Interviewer: Which surface of the target, general secretion pathway protein GspG, does this minibinder cover?

Designer: A helical stretch and a neighbouring loop, with small hydrophobic side chains, several basic residues and an acidic patch. All structures here, and all verdicts on whether binding strengthens, weakens or holds, are computed rather than measured.

Interviewer: The target sequence is: MLRSTPRLILSFFISTALIGCCQLSPTRAKEDVLRQDLKTLRDEIDNYTRDKEKRPTSLQDLVDSGYLRKIPKDPFTGSADTWRIEDADRPISLDETEPGISNVHSGSNRVGTDGTRYSTW

The starting binder, our first working design, is: SPMLAYLARAKADVRALYNTVYGLANAARAAGDPGLASLLKYLEEMLEVLEEIIDIIEEKMFRERQRPWRRRLRRAQRRRRHRGGGGGPRQ

Predicted complex (target, then binder):
Amino acid sequence: MLRSTPRLILSFFISTALIGCCQLSPTRAKEDVLRQDLKTLRDEIDNYTRDKEKRPTSLQDLVDSGYLRKIPKDPFTGSADTWRIEDADRPISLDETEPGISNVHSGSNRVGTDGTRYSTW
Amino acid sequence: SPMLAYLARAKADVRALYNTVYGLANAARAAGDPGLASLLKYLEEMLEVLEEIIDIIEEKMFRERQRPWRRRLRRAQRRRRHRGGGGGPRQ
Repeated sequence: MLRSTPRLILSFFISTALIGCCQLSPTRAKEDVLRQDLKTLRDEIDNYTRDKEKRPTSLQDLVDSGYLRKIPKDPFTGSADTWRIEDADRPISLDETEPGISNVHSGSNRVGTDGTRYSTW
Repeated sequence: SPMLAYLARAKADVRALYNTVYGLANAARAAGDPGLASLLKYLEEMLEVLEEIIDIIEEKMFRERQRPWRRRLRRAQRRRRHRGGGGGPRQ
């Protein structure tokens, strides 16, 4: 008498588990790498800005000044040259003419597993 | 650092395995075995991620070695400029 109901429940759990295993893909691992790289870049932009009292003008400034060992590769473009730079609205001080970098984003417009584009993270 | 040497070796091994898997995936595709090619592509992508994780660990070790000294130097320089320096870049 329990044969039809347990089969449906078990089939649903197996299907859900298989979907979950497929979701443990390289894509999810790359998303974790992207989050860590964004945090690292943003932290060092902030540290540079605090130490120098001006924002960096490029990500290479962070490497040249010893804040980073290298510019990380964007996991979704495969390149360290494709990071999108967000300039600040205003310079740090009246003595600066360039606003400098306030933020950085992925160069990929692909839609992530949460339904948002990587370039908006 | 012994840790950095281990990480550099691990990264080289991951790259070598990636190259082998890349070749095998191409061979599977050429042989008309799309199922095997898909599995090898999955492995190829995971090896890319492993290399990127090793790079993150190396970066963290680099930043940890640099950050305490930079913060200490920055604070000392700021105190000297504030107390006695006065005539900074404006001169």

What happens with the binder swaps F62H/Q66N/R74Y?

Designer: Originally, F62 rests on target G66, L68 and R69, Q66 grazes G66, and R74 pairs with target D51 near R50. The predicted effect is negative. Histidine loses G66, and neither other new residue holds a contact. Reduced loop coverage and the missing salt bridge may both matter.

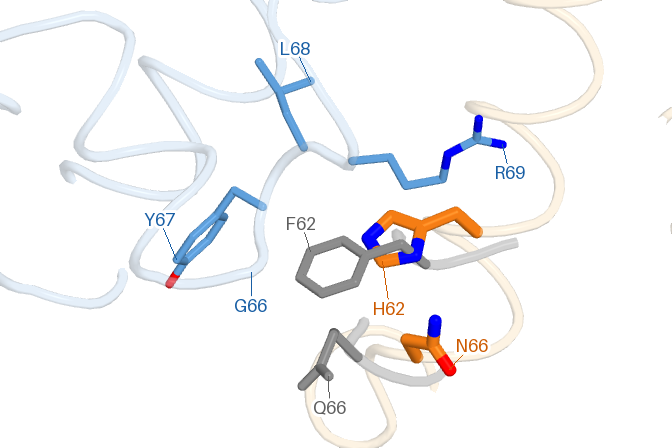
F62H/Q66N beside target G66, Y67, L68 and R69, with old side chains gray, new ones orange and target residues blue. Only one of the repeated predictions is pictured each time, with dashes for its possible hydrogen bonds; only those that persist from model to model count as bonds in the text.

Interviewer: What about V49M/E52H/E59Q?

Designer: V49 sits against target A29 and K30, E52 against V33, K73 and P75, and E59 against L68 and R69. This candidate is predicted to destabilize the complex. Methionine keeps valine's partners, histidine loses K73, and glutamine adds target T40 and Y67. Binder M46 and E48 lose contacts, perhaps because the longer methionine disturbs its neighbours.

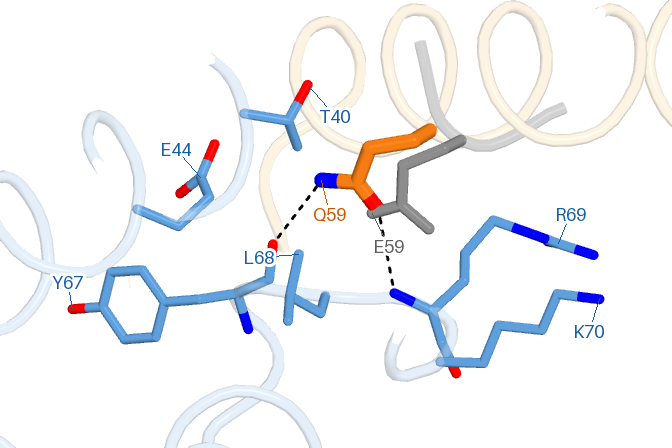
E59Q with target T40, Y67, L68 and R69.

Interviewer: And E45A/V49I/E58D/E59D?

Designer: E45 touches target P26, V49 touches A29 and K30, and E58 and E59 engage R69 by salt bridge and backbone hydrogen bond, respectively. The swaps are predicted to be deleterious. Alanine and isoleucine both touch P26. The R69 bridge passes to binder D59, which lacks the backbone bond, so the shorter acids may fit this loop less well.

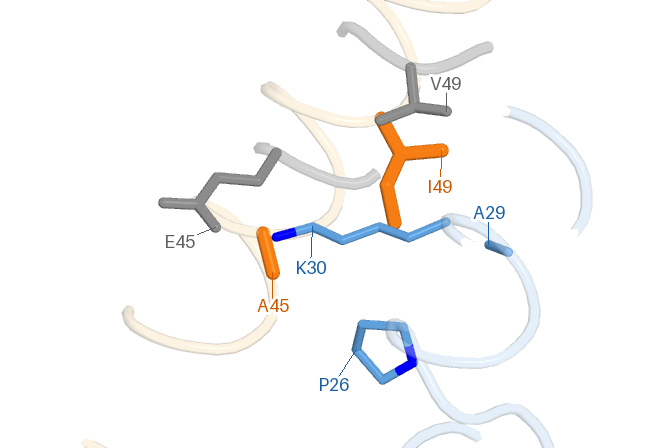
V49I/E45A near target P26, A29 and K30, with the old binder laid onto the new pose.

Interviewer: How does E52R/E59Y/R70K fare?

Designer: E52 pairs with target K73, E59 bonds to R69's backbone, and R70 leans on target Y67. The candidate is predicted to be neutral, so the working design stays. The binder shifts: arginine pairs with target D37, tyrosine hydrogen-bonds to E44, and lysine finds no lasting partner. The new contacts plausibly offset those lost.

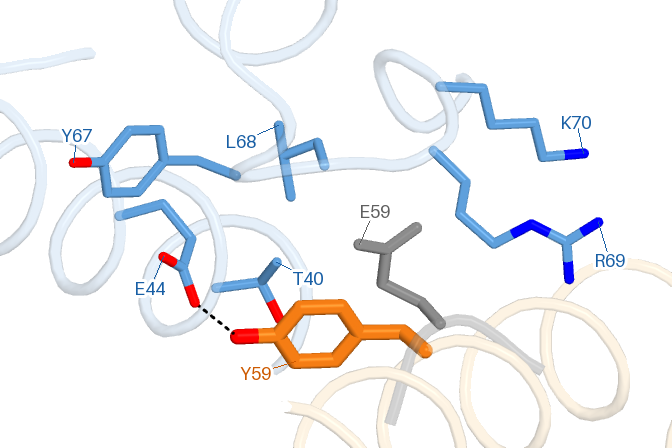
E59Y among target T40, E44, L68 and R69.

Interviewer: What does E58R/R70S/R74K do?

Designer: The original residues contact target R69, Y67 and D51, respectively. The predicted effect is strongly negative. Serine and lysine hold no contacts, while the new arginine sets a positive charge against R69. Repulsion replacing attraction probably compounds those losses, even though binder E59 now pairs with R69.

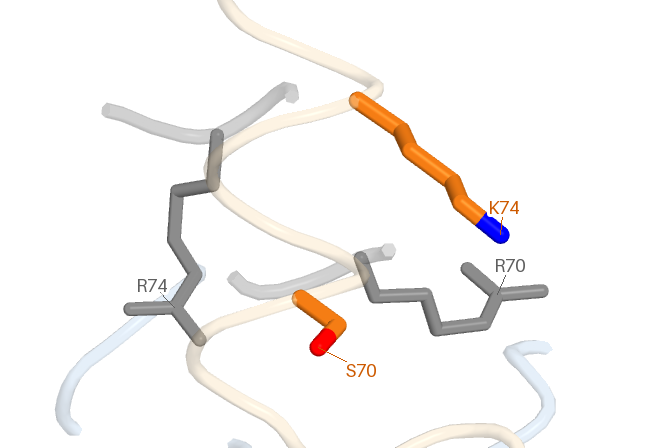
R70S/R74K, with the old binder superposed on the new pose and no target residue close enough to draw.

Interviewer: And D55F/E58S/F62L/R78L?

Designer: D55 and E58 form salt bridges with target K70 and R69, F62 covers the same loop, and R78 has no regular partner. These swaps are predicted to destabilize the complex greatly. No reliable pose emerges, so new contacts cannot be read. Removing two acids and an aromatic ring from beside a basic loop is a likely cause.

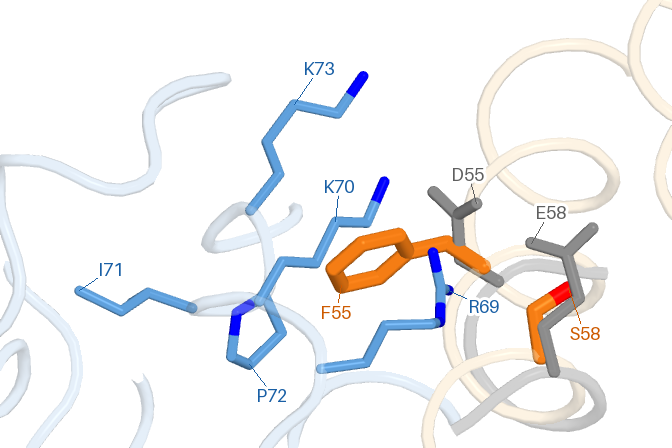
D55F/E58S near target R69 and K70, with the variant laid onto the earlier pose.

Interviewer: What comes of M46F/Q66S/R78D?

Designer: M46 lies on target P26, Q66 brushes G66, and R78 is unengaged. The predicted effect is negligible, and the swaps are not kept. Phenylalanine spreads across target L24, S25 and P26, while the other two hold no contacts. Wider coverage here apparently adds little in this combination.

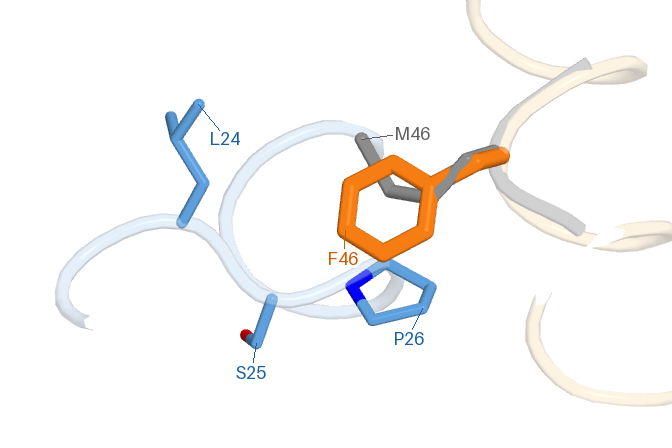
M46F with target L24, S25 and P26.

Interviewer: How about R15H/E45Q/E52N/P68E?

Designer: R15 and P68 have no lasting contacts. E45 touches target P26, while E52 touches V33 and P75 and pairs with K73. This candidate is predicted to stabilize the complex and becomes the working design. Glutamine keeps P26, asparagine keeps only V33, and the other two remain unengaged. Binder E59 gains a hydrogen bond to target K70's backbone, which may help, but no single swap can take the credit.

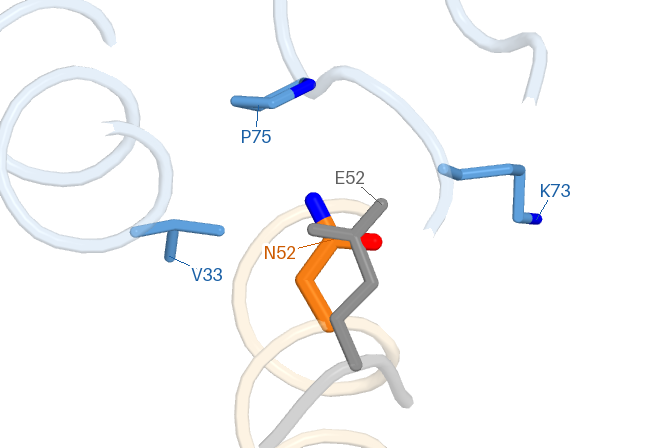
E52N near target V33, K73 and P75, with the old binder laid onto the new pose.

Interviewer: From there, what does L43F/E48D/R63H do?

Designer: L43 grazes target L18, E48 pairs with K30, and R63 lies against T40 and pairs with E44. The predicted effect is negative. Phenylalanine holds no contact, aspartate switches to target K73, and histidine touches E44 without a salt bridge. Losing the original pairings may outweigh new contacts farther along the helix.

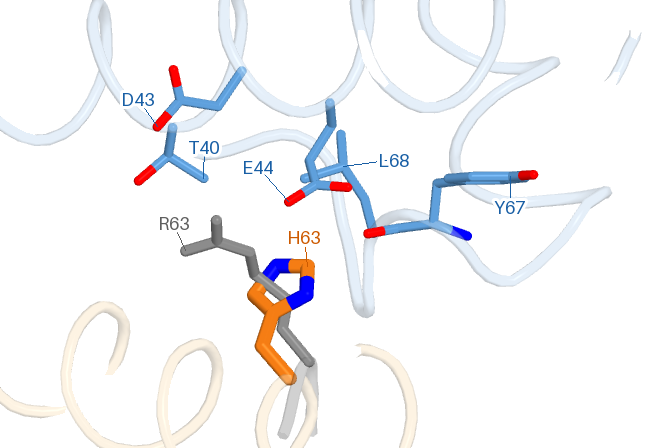
R63H beside target T40, D43 and E44.

Interviewer: And Y6W/V49F/K60R?

Designer: Y6 has no steady partner, V49 meets target A29 and K30, and K60 skims Q36. The candidate is predicted to be highly deleterious. Tryptophan stays unengaged and arginine hydrogen-bonds to Q36, while phenylalanine trades K30 for target V33. The ring may be too bulky where the two helices meet.

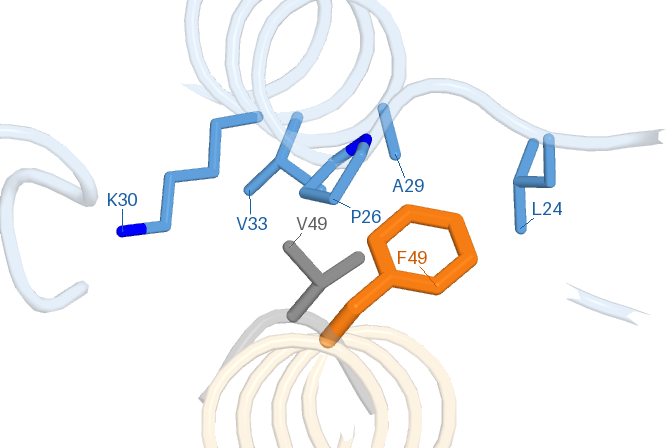
V49F with target A29, K30 and V33.

Interviewer: What happens with Y6R/V49A/I56K?

Designer: Y6 is unengaged, V49 touches target A29 and K30, and I56 rests on V33 and Q36. The predicted effect is sharply negative, with no dependable pose. Shrinking one hydrophobic side chain and charging another probably undermines the packing between the helices.

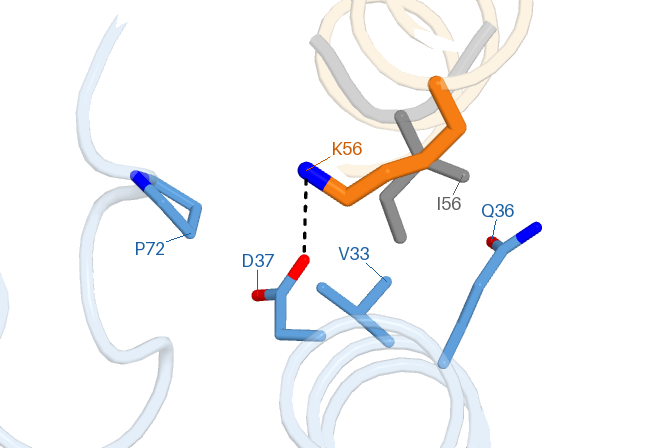
I56K near target V33, Q36 and D37.

Interviewer: How does M3W/Q45F/F62Q turn out?

Designer: M3 holds no contact, Q45 touches target P26, and F62 covers G66, L68 and R69. The swaps are predicted to destabilize the complex severely, and the binder's placement becomes uncertain. Glutamine may be a poor substitute for a flat ring against the loop, though the other swaps could contribute.

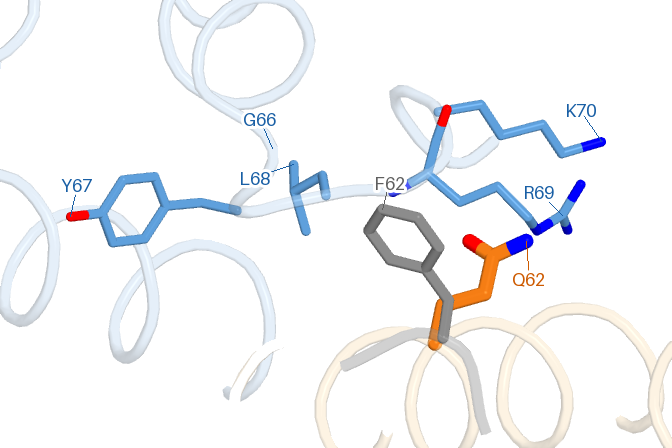
F62Q beside target G66, L68 and R69, with the variant superposed on the earlier pose.

Interviewer: And A10M/F62Q/R63Y?

Designer: A10 lacks a target partner, F62 lies on the loop, and R63 engages target T40 and E44. Again the predicted effect is strongly negative, without a trustworthy pose. The recurrence of F62Q adds suspicion without isolating it, and tyrosine cannot replace arginine's charge beside E44.

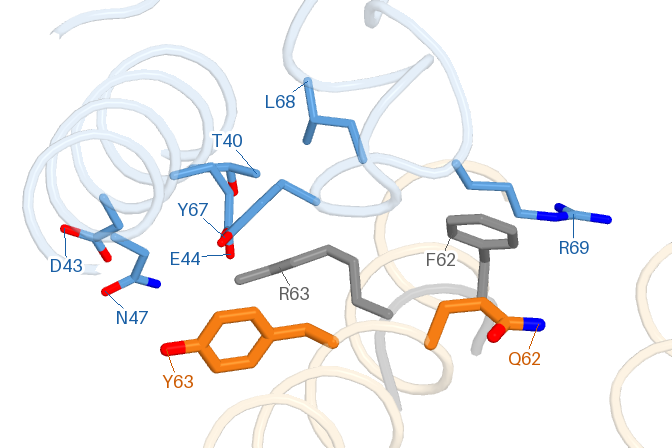
R63Y/F62Q with target T40, E44, L68 and R69.

Interviewer: What about L17Y/P34T/E59N?

Designer: L17 and P34 have no regular contacts. E59 rests on target L68 and R69 and hydrogen-bonds to the backbone of R69 and K70. The candidate is predicted to be beneficial and becomes the working design. Asparagine keeps both bonds without the packing, and the other two stay unengaged. A neutral amide suits backbone bonding, but the contacts don't explain the gain, which could also arise within the binder.

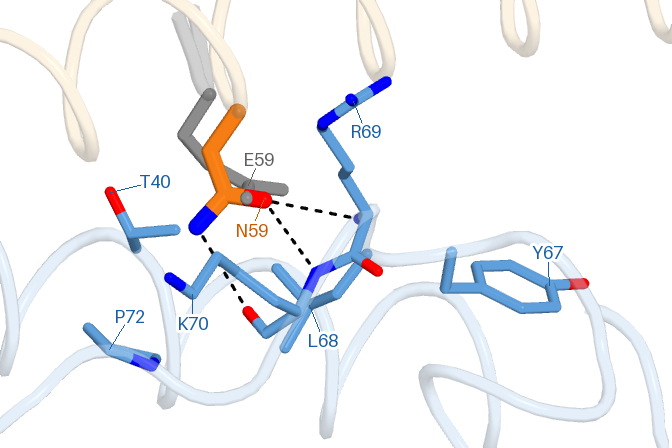
E59N beside target L68, R69 and K70.

Interviewer: How does Y42I/R63T/Q66A compare?

Designer: Y42 covers target C21 and P26, R63 bonds to T40 and E44, and Q66 grazes G66. This candidate is predicted to be neutral and is not carried forward. Isoleucine only brushes P26, threonine touches E44, and alanine still grazes G66. The contacts don't explain why these losses cost so little.

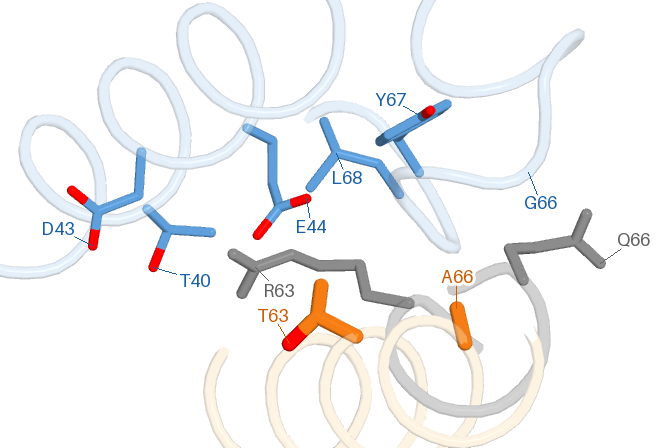
R63T/Q66A near target T40, E44 and G66.

Interviewer: And Y42R/N52K/I56P/R63E?

Designer: Y42 meets target C21 and P26, N52 and I56 share V33, and R63 pairs with E44. The swaps are predicted to be severely deleterious, leaving no reliable pose. Proline probably disrupts the binding helix, and glutamate would face the target's acidic patch.

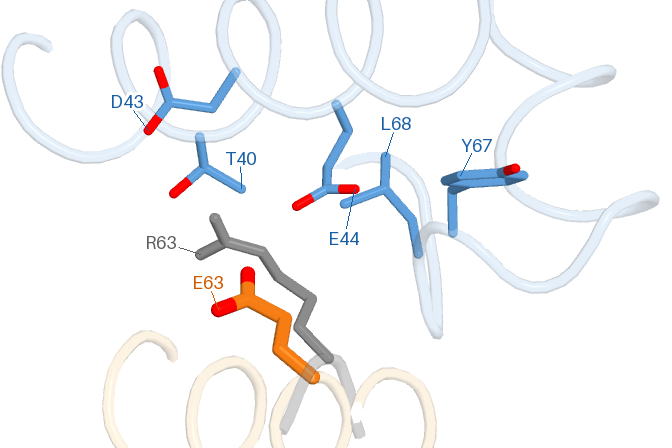
R63E near target T40, D43 and E44, with the variant laid onto the earlier pose.

Interviewer: What does D55F/I56V/R70V do?

Designer: D55 pairs with target K70, I56 contacts V33 and Q36, and R70 engages target D51 and Y67. The candidate is predicted to destabilize the complex greatly, and its contacts cannot be assigned with confidence. Removing two salt bridges while trimming a hydrophobic contact is a plausible reason.

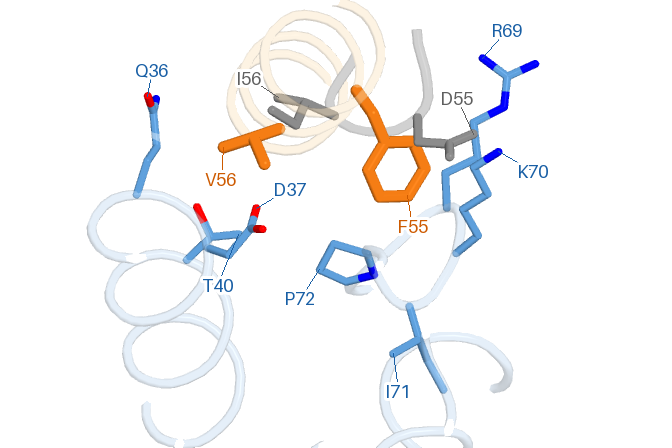
D55F/I56V with target Q36, R69 and K70.

Interviewer: Which design comes out best overall?

Designer: The one combining R15H/E45Q/E52N/P68E with L17Y/P34T/E59N. It is predicted to bind better than the start, with a confidently modelled interface.

Its sequence is: SPMLAYLARAKADVHAYYNTVYGLANAARAAGDTGLASLLKYLEQMLEVLENIIDIIENKMFRERQREWRRRLRRAQRRRRHRGGGGGPRQ

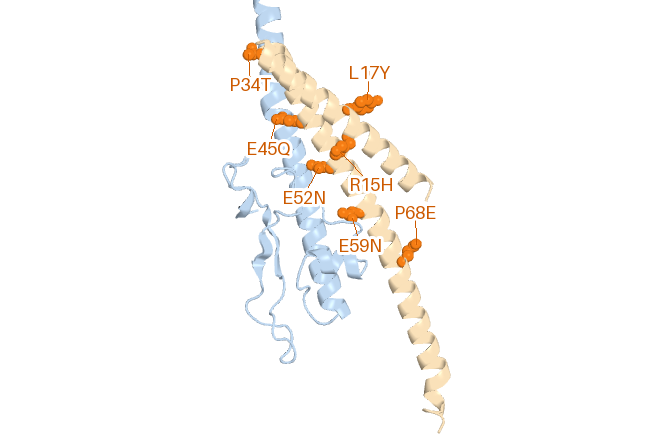
The final complex, with the target pale blue, the binder pale orange and side chains that differ from the start as orange spheres.

Interviewer: So what does this target want from a binder?

Designer: The predictions favor a long helix with hydrophobic contacts flanked by matching charges, though grouped swaps make each preference an inference. They favor medium-sized hydrophobic residues at binder 49 and 56, against target A29, K30, V33 and Q36, and phenylalanine at 62 over the loop from G66 to R69.

Acids at binder 48, 55 and 58 complement target K30, K70 and R69, while binder R70 reaches target D51 and Y67. The best design has asparagines at 52 and 59, the latter bonding to the loop's backbone. Arginine at binder 63 suits target T40 and E44, although a candidate with threonine there is predicted to be neutral. Binder 42 and 46, near target P26, also show some tolerance.

The predictions disfavor candidates that put a ring or alanine at binder 49, charge or proline at 56, or an acid at 63, and those that give up F62 or the acids facing the target's basic loop.